# Nanobody changes against an Alveolata SKP1-like protein

The target is a SKP1-like protein from Alveolata.

Target sequence: MAEVKLKLVSSEGTTYEVEETVACKSQLIKNMVEDAGTAEEIPLPNVKSEILEKVIEYCRHYRDSSPQEIEKPLKSAMLSEVVPAWDANFVELEQEALFELILAANYLDIKSLLDLTCAKVASMLKGKTAEEIRRQFNIENDFTPEEEAQVREENKWAELE

Starting nanobody, numbered sequentially along its chain: EVQLVESGGGLVQPGGSLTLSCAASGSLSDFLLLAWYRQAPGKKRELVAGITITGIIDYMDSVKGRFTISRDNAKNSVYLQMNSLRAEDTAVYYCAAIELTPKGDAYWGQGTLVTVSS

In silico complex, binder last:
Amino acid sequence: MAEVKLKLVSSEGTTYEVEETVACKSQLIKNMVEDAGTAEEIPLPNVKSEILEKVIEYCRHYRDSSPQEIEKPLKSAMLSEVVPAWDANFVELEQEALFELILAANYLDIKSLLDLTCAKVASMLKGKTAEEIRRQFNIENDFTPEEEAQVREENKWAELE
Amino acid sequence: EVQLVESGGGLVQPGGSLTLSCAASGSLSDFLLLAWYRQAPGKKRELVAGITITGIIDYMDSVKGRFTISRDNAKNSVYLQMNSLRAEDTAVYYCAAIELTPKGDAYWGQGTLVTVSS
């Protein structure tokens, strides 16, 4: 039997024809199909083409299987030790692309993909100093040199033990 | 603009317990990551515990089994339960949040001092 295909339209206007079973891994798309049927294009104005392609790839990979549930808390800084190798490689992305994928998974309501991307973020933080975190996520230093000096002075007595 | 306000710090004896609280001015669902950091005298700020929007939790090795991070979305608050405190846990503790946006902007609280001493 030929499978019904949906027309997903990215923020740039690129149309992707995707099998209904694959696309409906997104609860958002599933709800839209239930409301309006399969004939109309499904606009996804919050999802860039490159990211939509990643989403479709994930959903196809898990078309006929369930993603592994992710342990909490994480046992390892190496994500490949916590999830299947395919999953770990799938989220090996530059920070901007990773964050856009997180946003897309949240918007599209794909819980397993959101969990996977969140696990990637959490694994990147494990065992890192604040300086390493700042470099990785562009988190600003929250101490000025003056504030650092004040904290040291206020805690000087603790260092004498 | 997001505001994070810590409370619950203080002086405690070794082996004691404290609960730190962090109240956010907005919804916790707006954040990808909520975390506690600490900075001890002469040291750089370090991650103590983090919790993601989906509830994935990470702890620094030295606090595993002693500290528990949690959140209450209804109260827009994040907590750090600290048990079996040691002198090495003495630090200023900071609440931090990473926004769920493409830029991933970070916000920090002002900090609350925890002193573990006899």

Every structure and binding effect described here is computed rather than measured.

## I57L

Binder I57, in CDR2, rests against target P73 and shares a backbone hydrogen bond with L74. Leucine is predicted to be neutral, so the starting design remains the parent, the best design so far. Both contacts persist, as expected of a similar side chain on the same backbone.

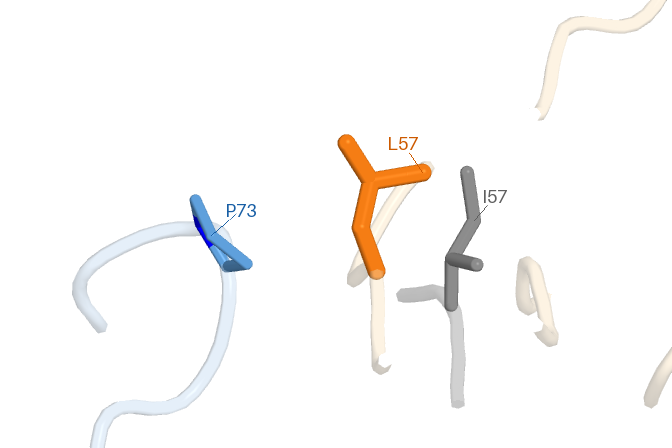
I57L beside target P73, with the old side chain gray, the new orange and the target blue. Each close-up shows one of several predicted models, with close polar atoms joined by dashes; the discussion ignores those that don't recur across predictions.

## L33A

In CDR1, L33 lies against target L125. Shortening it to alanine leaves predicted affinity about level, and the parent stays. A33 only grazes L125, but the nanobody shifts and its L47 meets target K126, perhaps compensating.

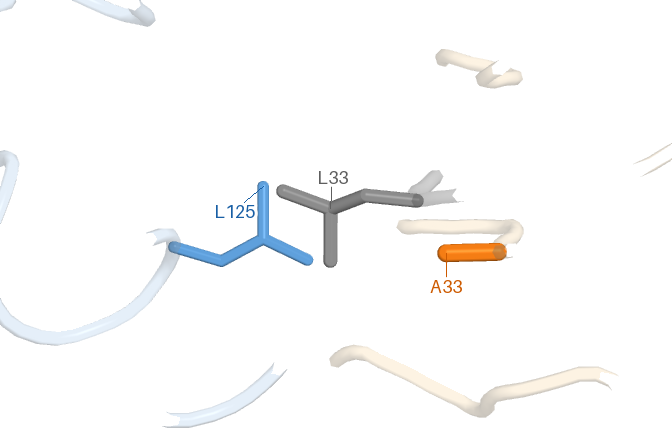
L33A beside target L125.

## T52I + I56W + T101F

In CDR2, T52 touches target C118, while I56 nestles among target I70, K72, L74, C118 and A119. CDR3's T101 skims target F99 and L103. The combination is computed to be strongly unfavorable. No reliable binding geometry emerges; tryptophan may overfill the space around position 56, though its effect is not isolated.

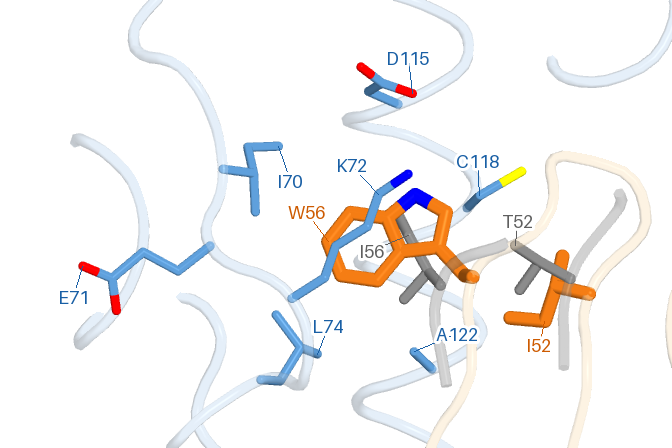
I56W and T52I among target residues including I70, K72, L74 and C118.

## A106L

A106 in CDR3 contacts target I139. With leucine, predicted affinity rises sharply, and this design becomes the parent. L106 keeps the same partner, and binder Y107 gains contact with target N141. The larger side chain probably buries more of the hydrophobic surface around I139.

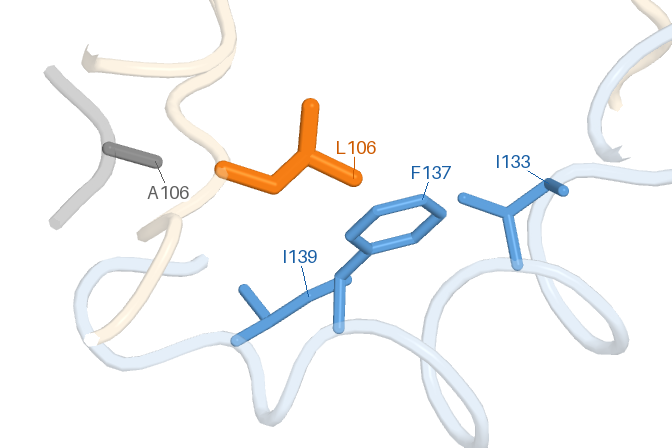
A106L near target I133, F137 and I139.

## I57L + D58I + T101S

CDR2's D58 forms a salt bridge with target K126, I57 adjoins target P73 and L74, and CDR3's T101 brushes target F99 and L103. The modelled interaction gets stronger, and all three changes are kept.

I58 trades the salt bridge for packing against target L74, A122 and K126, while L57 and S101 preserve the earlier contacts. Framework L47 gains a backbone hydrogen bond to target K128. Since I57L alone appears neutral, nonpolar burial at 58 is a plausible cause, although T101S may contribute.

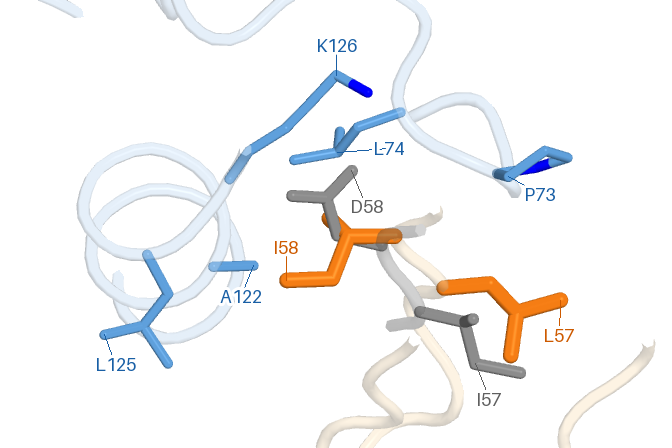
D58I and I57L with target P73, L74, A122, L125 and K126.

## I98W

I98 in CDR3 sits against target F99 and L125. Tryptophan is predicted to be deleterious and is dropped. It finds no stable partner, the nanobody moves, and the bond to target K128 disappears. The ring is probably too bulky for this hydrophobic patch.

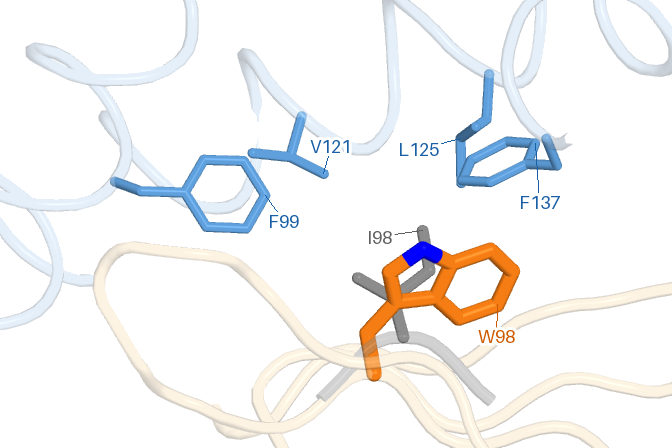
I98W near target F99, V121, L125 and F137.

## F31L + P102A + D105N

Neither CDR1's F31 nor CDR3's D105 has a lasting contact, whereas CDR3's P102 leans on target L103. Together the changes are predicted to be beneficial, giving a new parent.

N105 hydrogen-bonds to target N138 and lies against E140. L31 remains free, and A102 only skims the target. A neutral amide may suit the neighborhood of acidic E140 better than aspartate, but no variant separates the three changes.

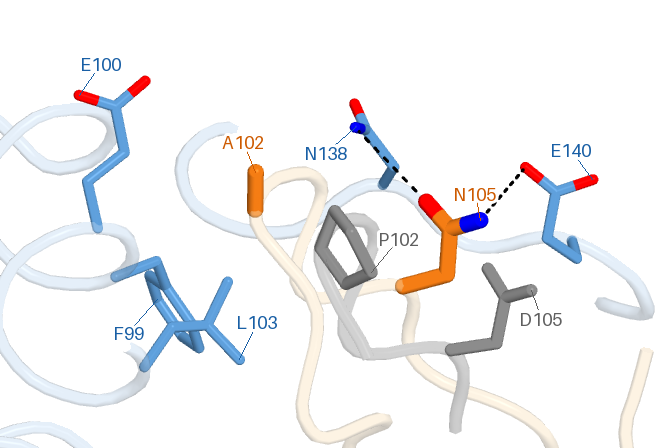
P102A and D105N with target F99, E100, L103, N138 and E140.

## E99W

Binder E99, in CDR3, makes only glancing contact with target F99. Predicted affinity falls with tryptophan, so glutamate stays. W99 has no steady partner, and contacts elsewhere with target C118, A122 and K128 are lost, suggesting an indirect effect on how the nanobody sits.

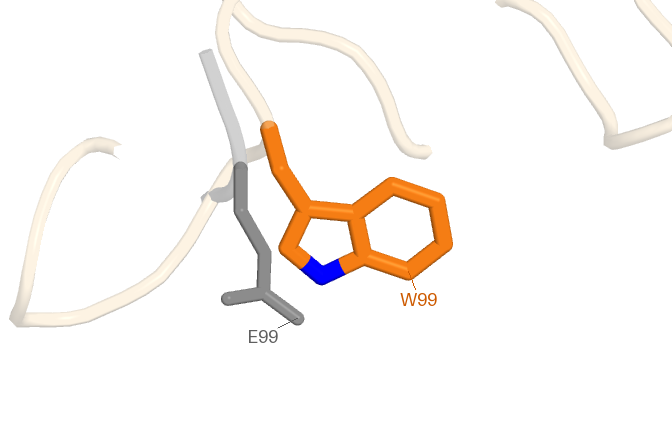
E99W, with no target residue near enough to draw.

## G55Q + I56V + E99Y

CDR2's G55 grazes target K72, and CDR3's E99 grazes target F99. Binder I56 spans the target's I70–L74 loop and the helix bearing D115, C118 and A119. The set is computed to be unfavorable and is discarded.

V56 retains only target L74 and A119, while Q55 and Y99 add no firm contact. Valine may underfill the site, although losing E99 could also matter.

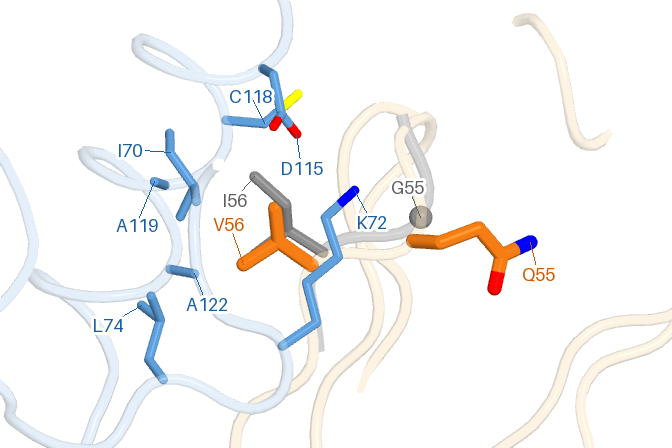
I56V and G55Q near target residues including I70, K72, L74 and A119.

## Y107F

Y107 in CDR3 rests on target E140. Removing its hydroxyl is predicted to be neutral, and the parent is unchanged. F107 holds the same contact, which suggests that the ring suffices.

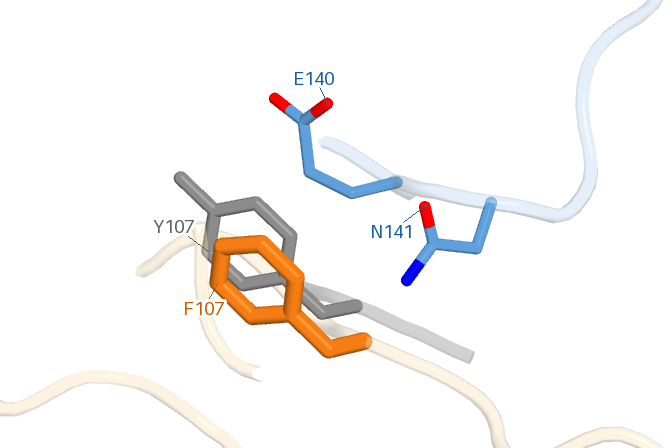
Y107F beside target E140 and N141.

## T54N + L57V + L106K

In CDR2, T54 hydrogen-bonds to target K72 and D115 and touches L114 and C118, while L57 adjoins target P73 and L74. CDR3's L106 contacts target I139 and now pairs its backbone with N138 and E140. The modelled interaction gets weaker, so the parent stands.

N54 and V57 preserve most contacts, but the nanobody shifts and K106 leaves its partners for target W157. Replacing leucine with a charged residue beside hydrophobic I139 is a likely, though unisolated, cause.

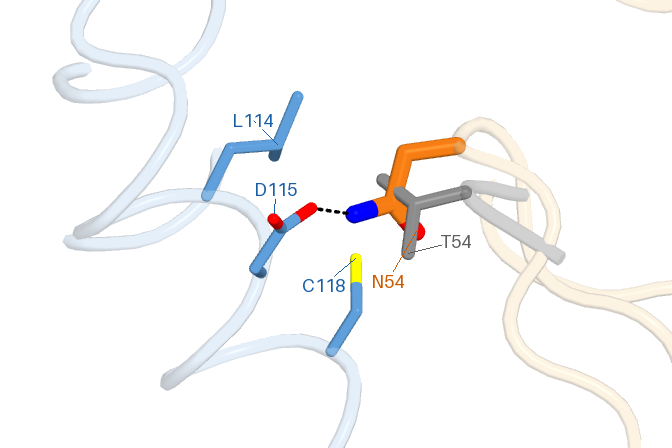
T54N with target L114, D115 and C118.

## T54K + N105D + L106I

In the parent, T54 bonds to target D115, N105 bonds to target N138, and L106 lies along target N138–E140. Predicted affinity falls steeply with these changes, and none is kept.

K54 forms a salt bridge with target D115, yet D105 disengages and I106 loses both backbone bonds while still touching target I139. Repulsion from target E140 and isoleucine's branching near the backbone may together unsettle this stretch of CDR3.

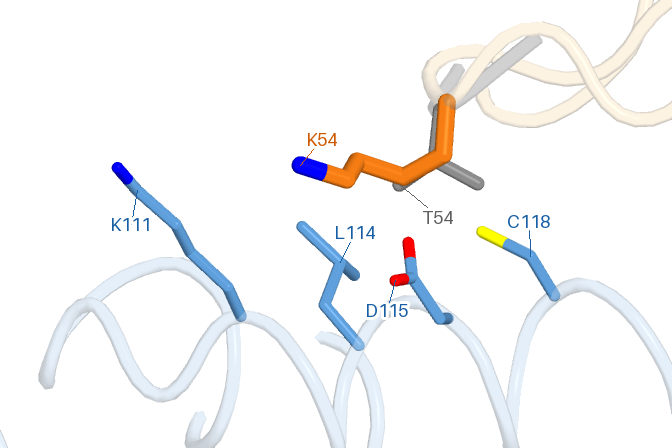
T54K near target K111, L114, D115 and C118.

## L33K + G104L + L106I

CDR1's L33 contacts target A122 and L125. In CDR3, G104 brushes target F99 and F137, and L106 pairs with target N138 and E140. This trial is predicted to be strongly deleterious, leaving the parent in place.

L104 gains packing against target F99, F137 and I139, but I106 again lacks the backbone bonds, and K33 keeps only target L125. The lost pairing and a charge on nonpolar surface may outweigh the added packing.

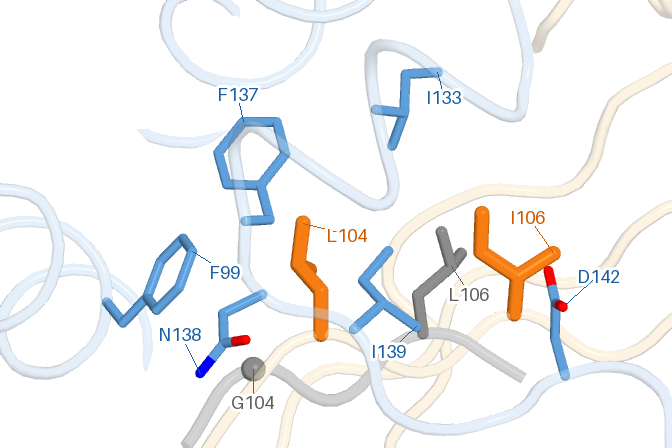
L106I and G104L with target residues including F99, F137, N138 and I139.

## I98Y

CDR3's I98 now touches target F99, L125 and F137. Tyrosine is computed to be unfavorable and is not retained. It keeps target L125 and reaches I133 but loses both phenylalanines. As with tryptophan, a large ring seems to fit less well than isoleucine.

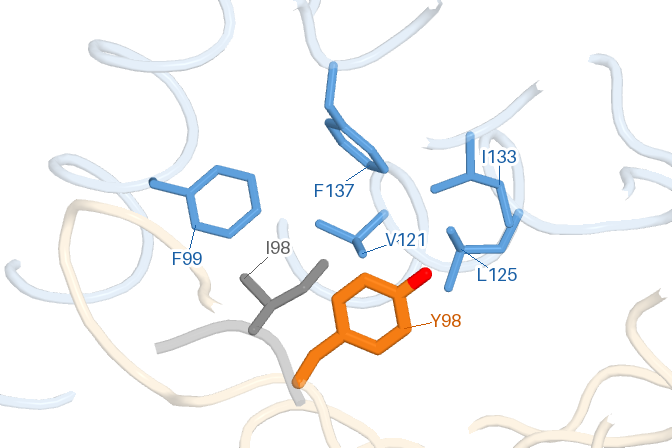
I98Y among target F99, V121, L125, I133 and F137.

## T54Y + G104R + Y107W

Binder T54 bonds to target K72 and D115, G104 skims target F99 and F137, and Y107 meets target E140. The modelled interaction becomes much weaker, and the changes are dropped.

The nanobody repositions, with Y54 against target I102, N106, L114 and C118 but without either hydrogen bond. Neither R104 nor W107 finds a stable partner. The combined bulk probably disrupts the parent's fit.

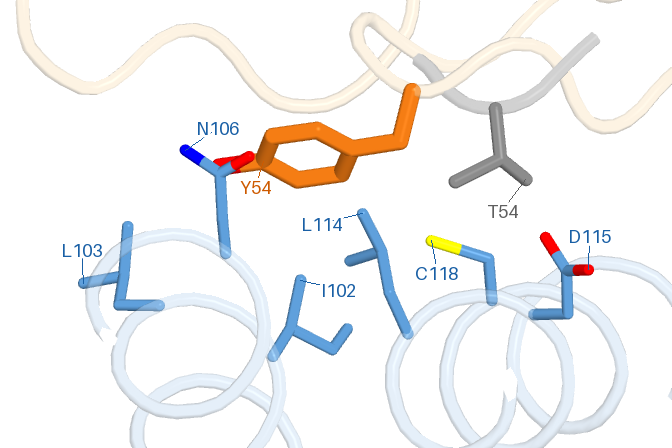
T54Y near target residues including I102, N106, L114 and C118.

## L32I + I56L + L57F

CDR1's L32 touches target F99, I102 and V121. In CDR2, I56 bridges the target's loop and helix, and L57 adjoins target P73 and L74. Predicted affinity falls, so the parent remains.

I32 loses target V121, and L56 loses target L74, D115 and C118, although F57 adds target K72. Leucine and isoleucine are isomers, so these losses suggest that shape matters alongside hydrophobicity.

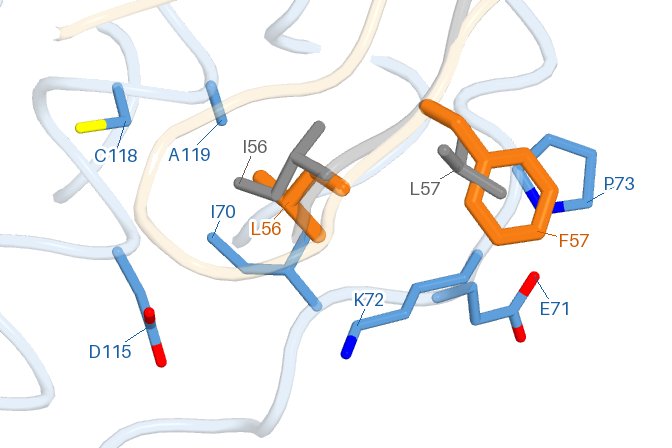
I56L and L57F with target residues including I70, K72, P73 and A119.

## T52I + I98R + L100R

CDR2's T52 contacts target C118. In CDR3, I98 covers target F99, L125 and F137, and L100 meets target L103. The combination is computed to be highly unfavorable and is discarded.

I52 adds target A122 and R100 keeps target L103, but R98 retains only target F99. The nanobody shifts, breaking T54's bond to target D115. Two charges on hydrophobic surface are a plausible cause, though T52I may share responsibility.

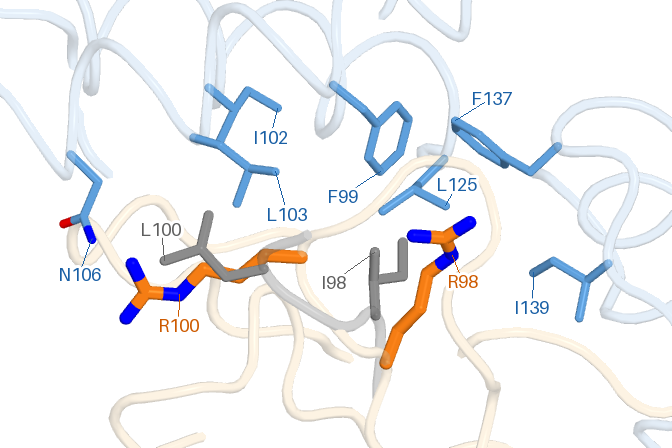
I98R and L100R near target residues including F99, L103, L125 and F137.

## A106L + I57L + D58I + T101S + F31L + P102A + D105N

The best design carries these seven changes and is predicted to bind far more strongly than the start, with a confidently modelled interface.

Final sequence: EVQLVESGGGLVQPGGSLTLSCAASGSLSDLLLLAWYRQAPGKKRELVAGITITGILIYMDSVKGRFTISRDNAKNSVYLQMNSLRAEDTAVYYCAAIELSAKGNLYWGQGTLVTVSS

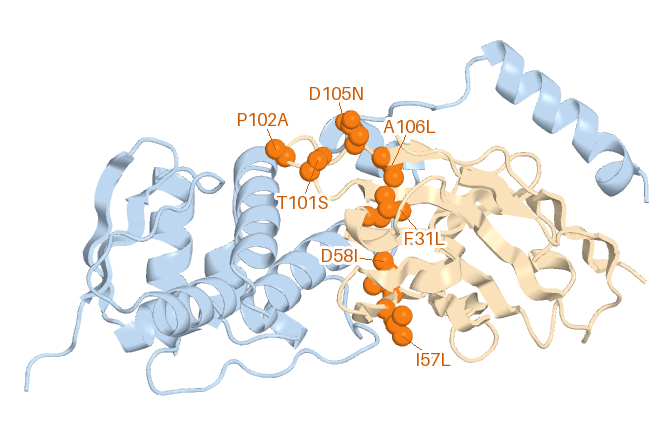
The final complex, with the target pale blue, the binder pale orange and changed side chains as orange spheres.

The predictions favor medium-sized aliphatic side chains on the target's hydrophobic surfaces: binder I56 between loop and helix, I58 near target L74 and A122, L32 and I98 around target F99, and L106, the clearest single gain, on target I139. They also favor small, neutral hydrogen-bonding residues, T54 at target D115 and N105 at target N138, with backbone pairing to target L74, K128, A130, N138 and E140. Among these side-chain preferences, only those at 98 and 106 rest on single changes.

Binder positions 57 and 107 tolerate conservative changes, and 33 tolerates alanine. The predictions discourage large aromatics at 98 and 99 and, less certainly, reshaping I56, charges on hydrophobic patches, an acid beside target E140, and changes that cost CDR3 its backbone hydrogen bonds.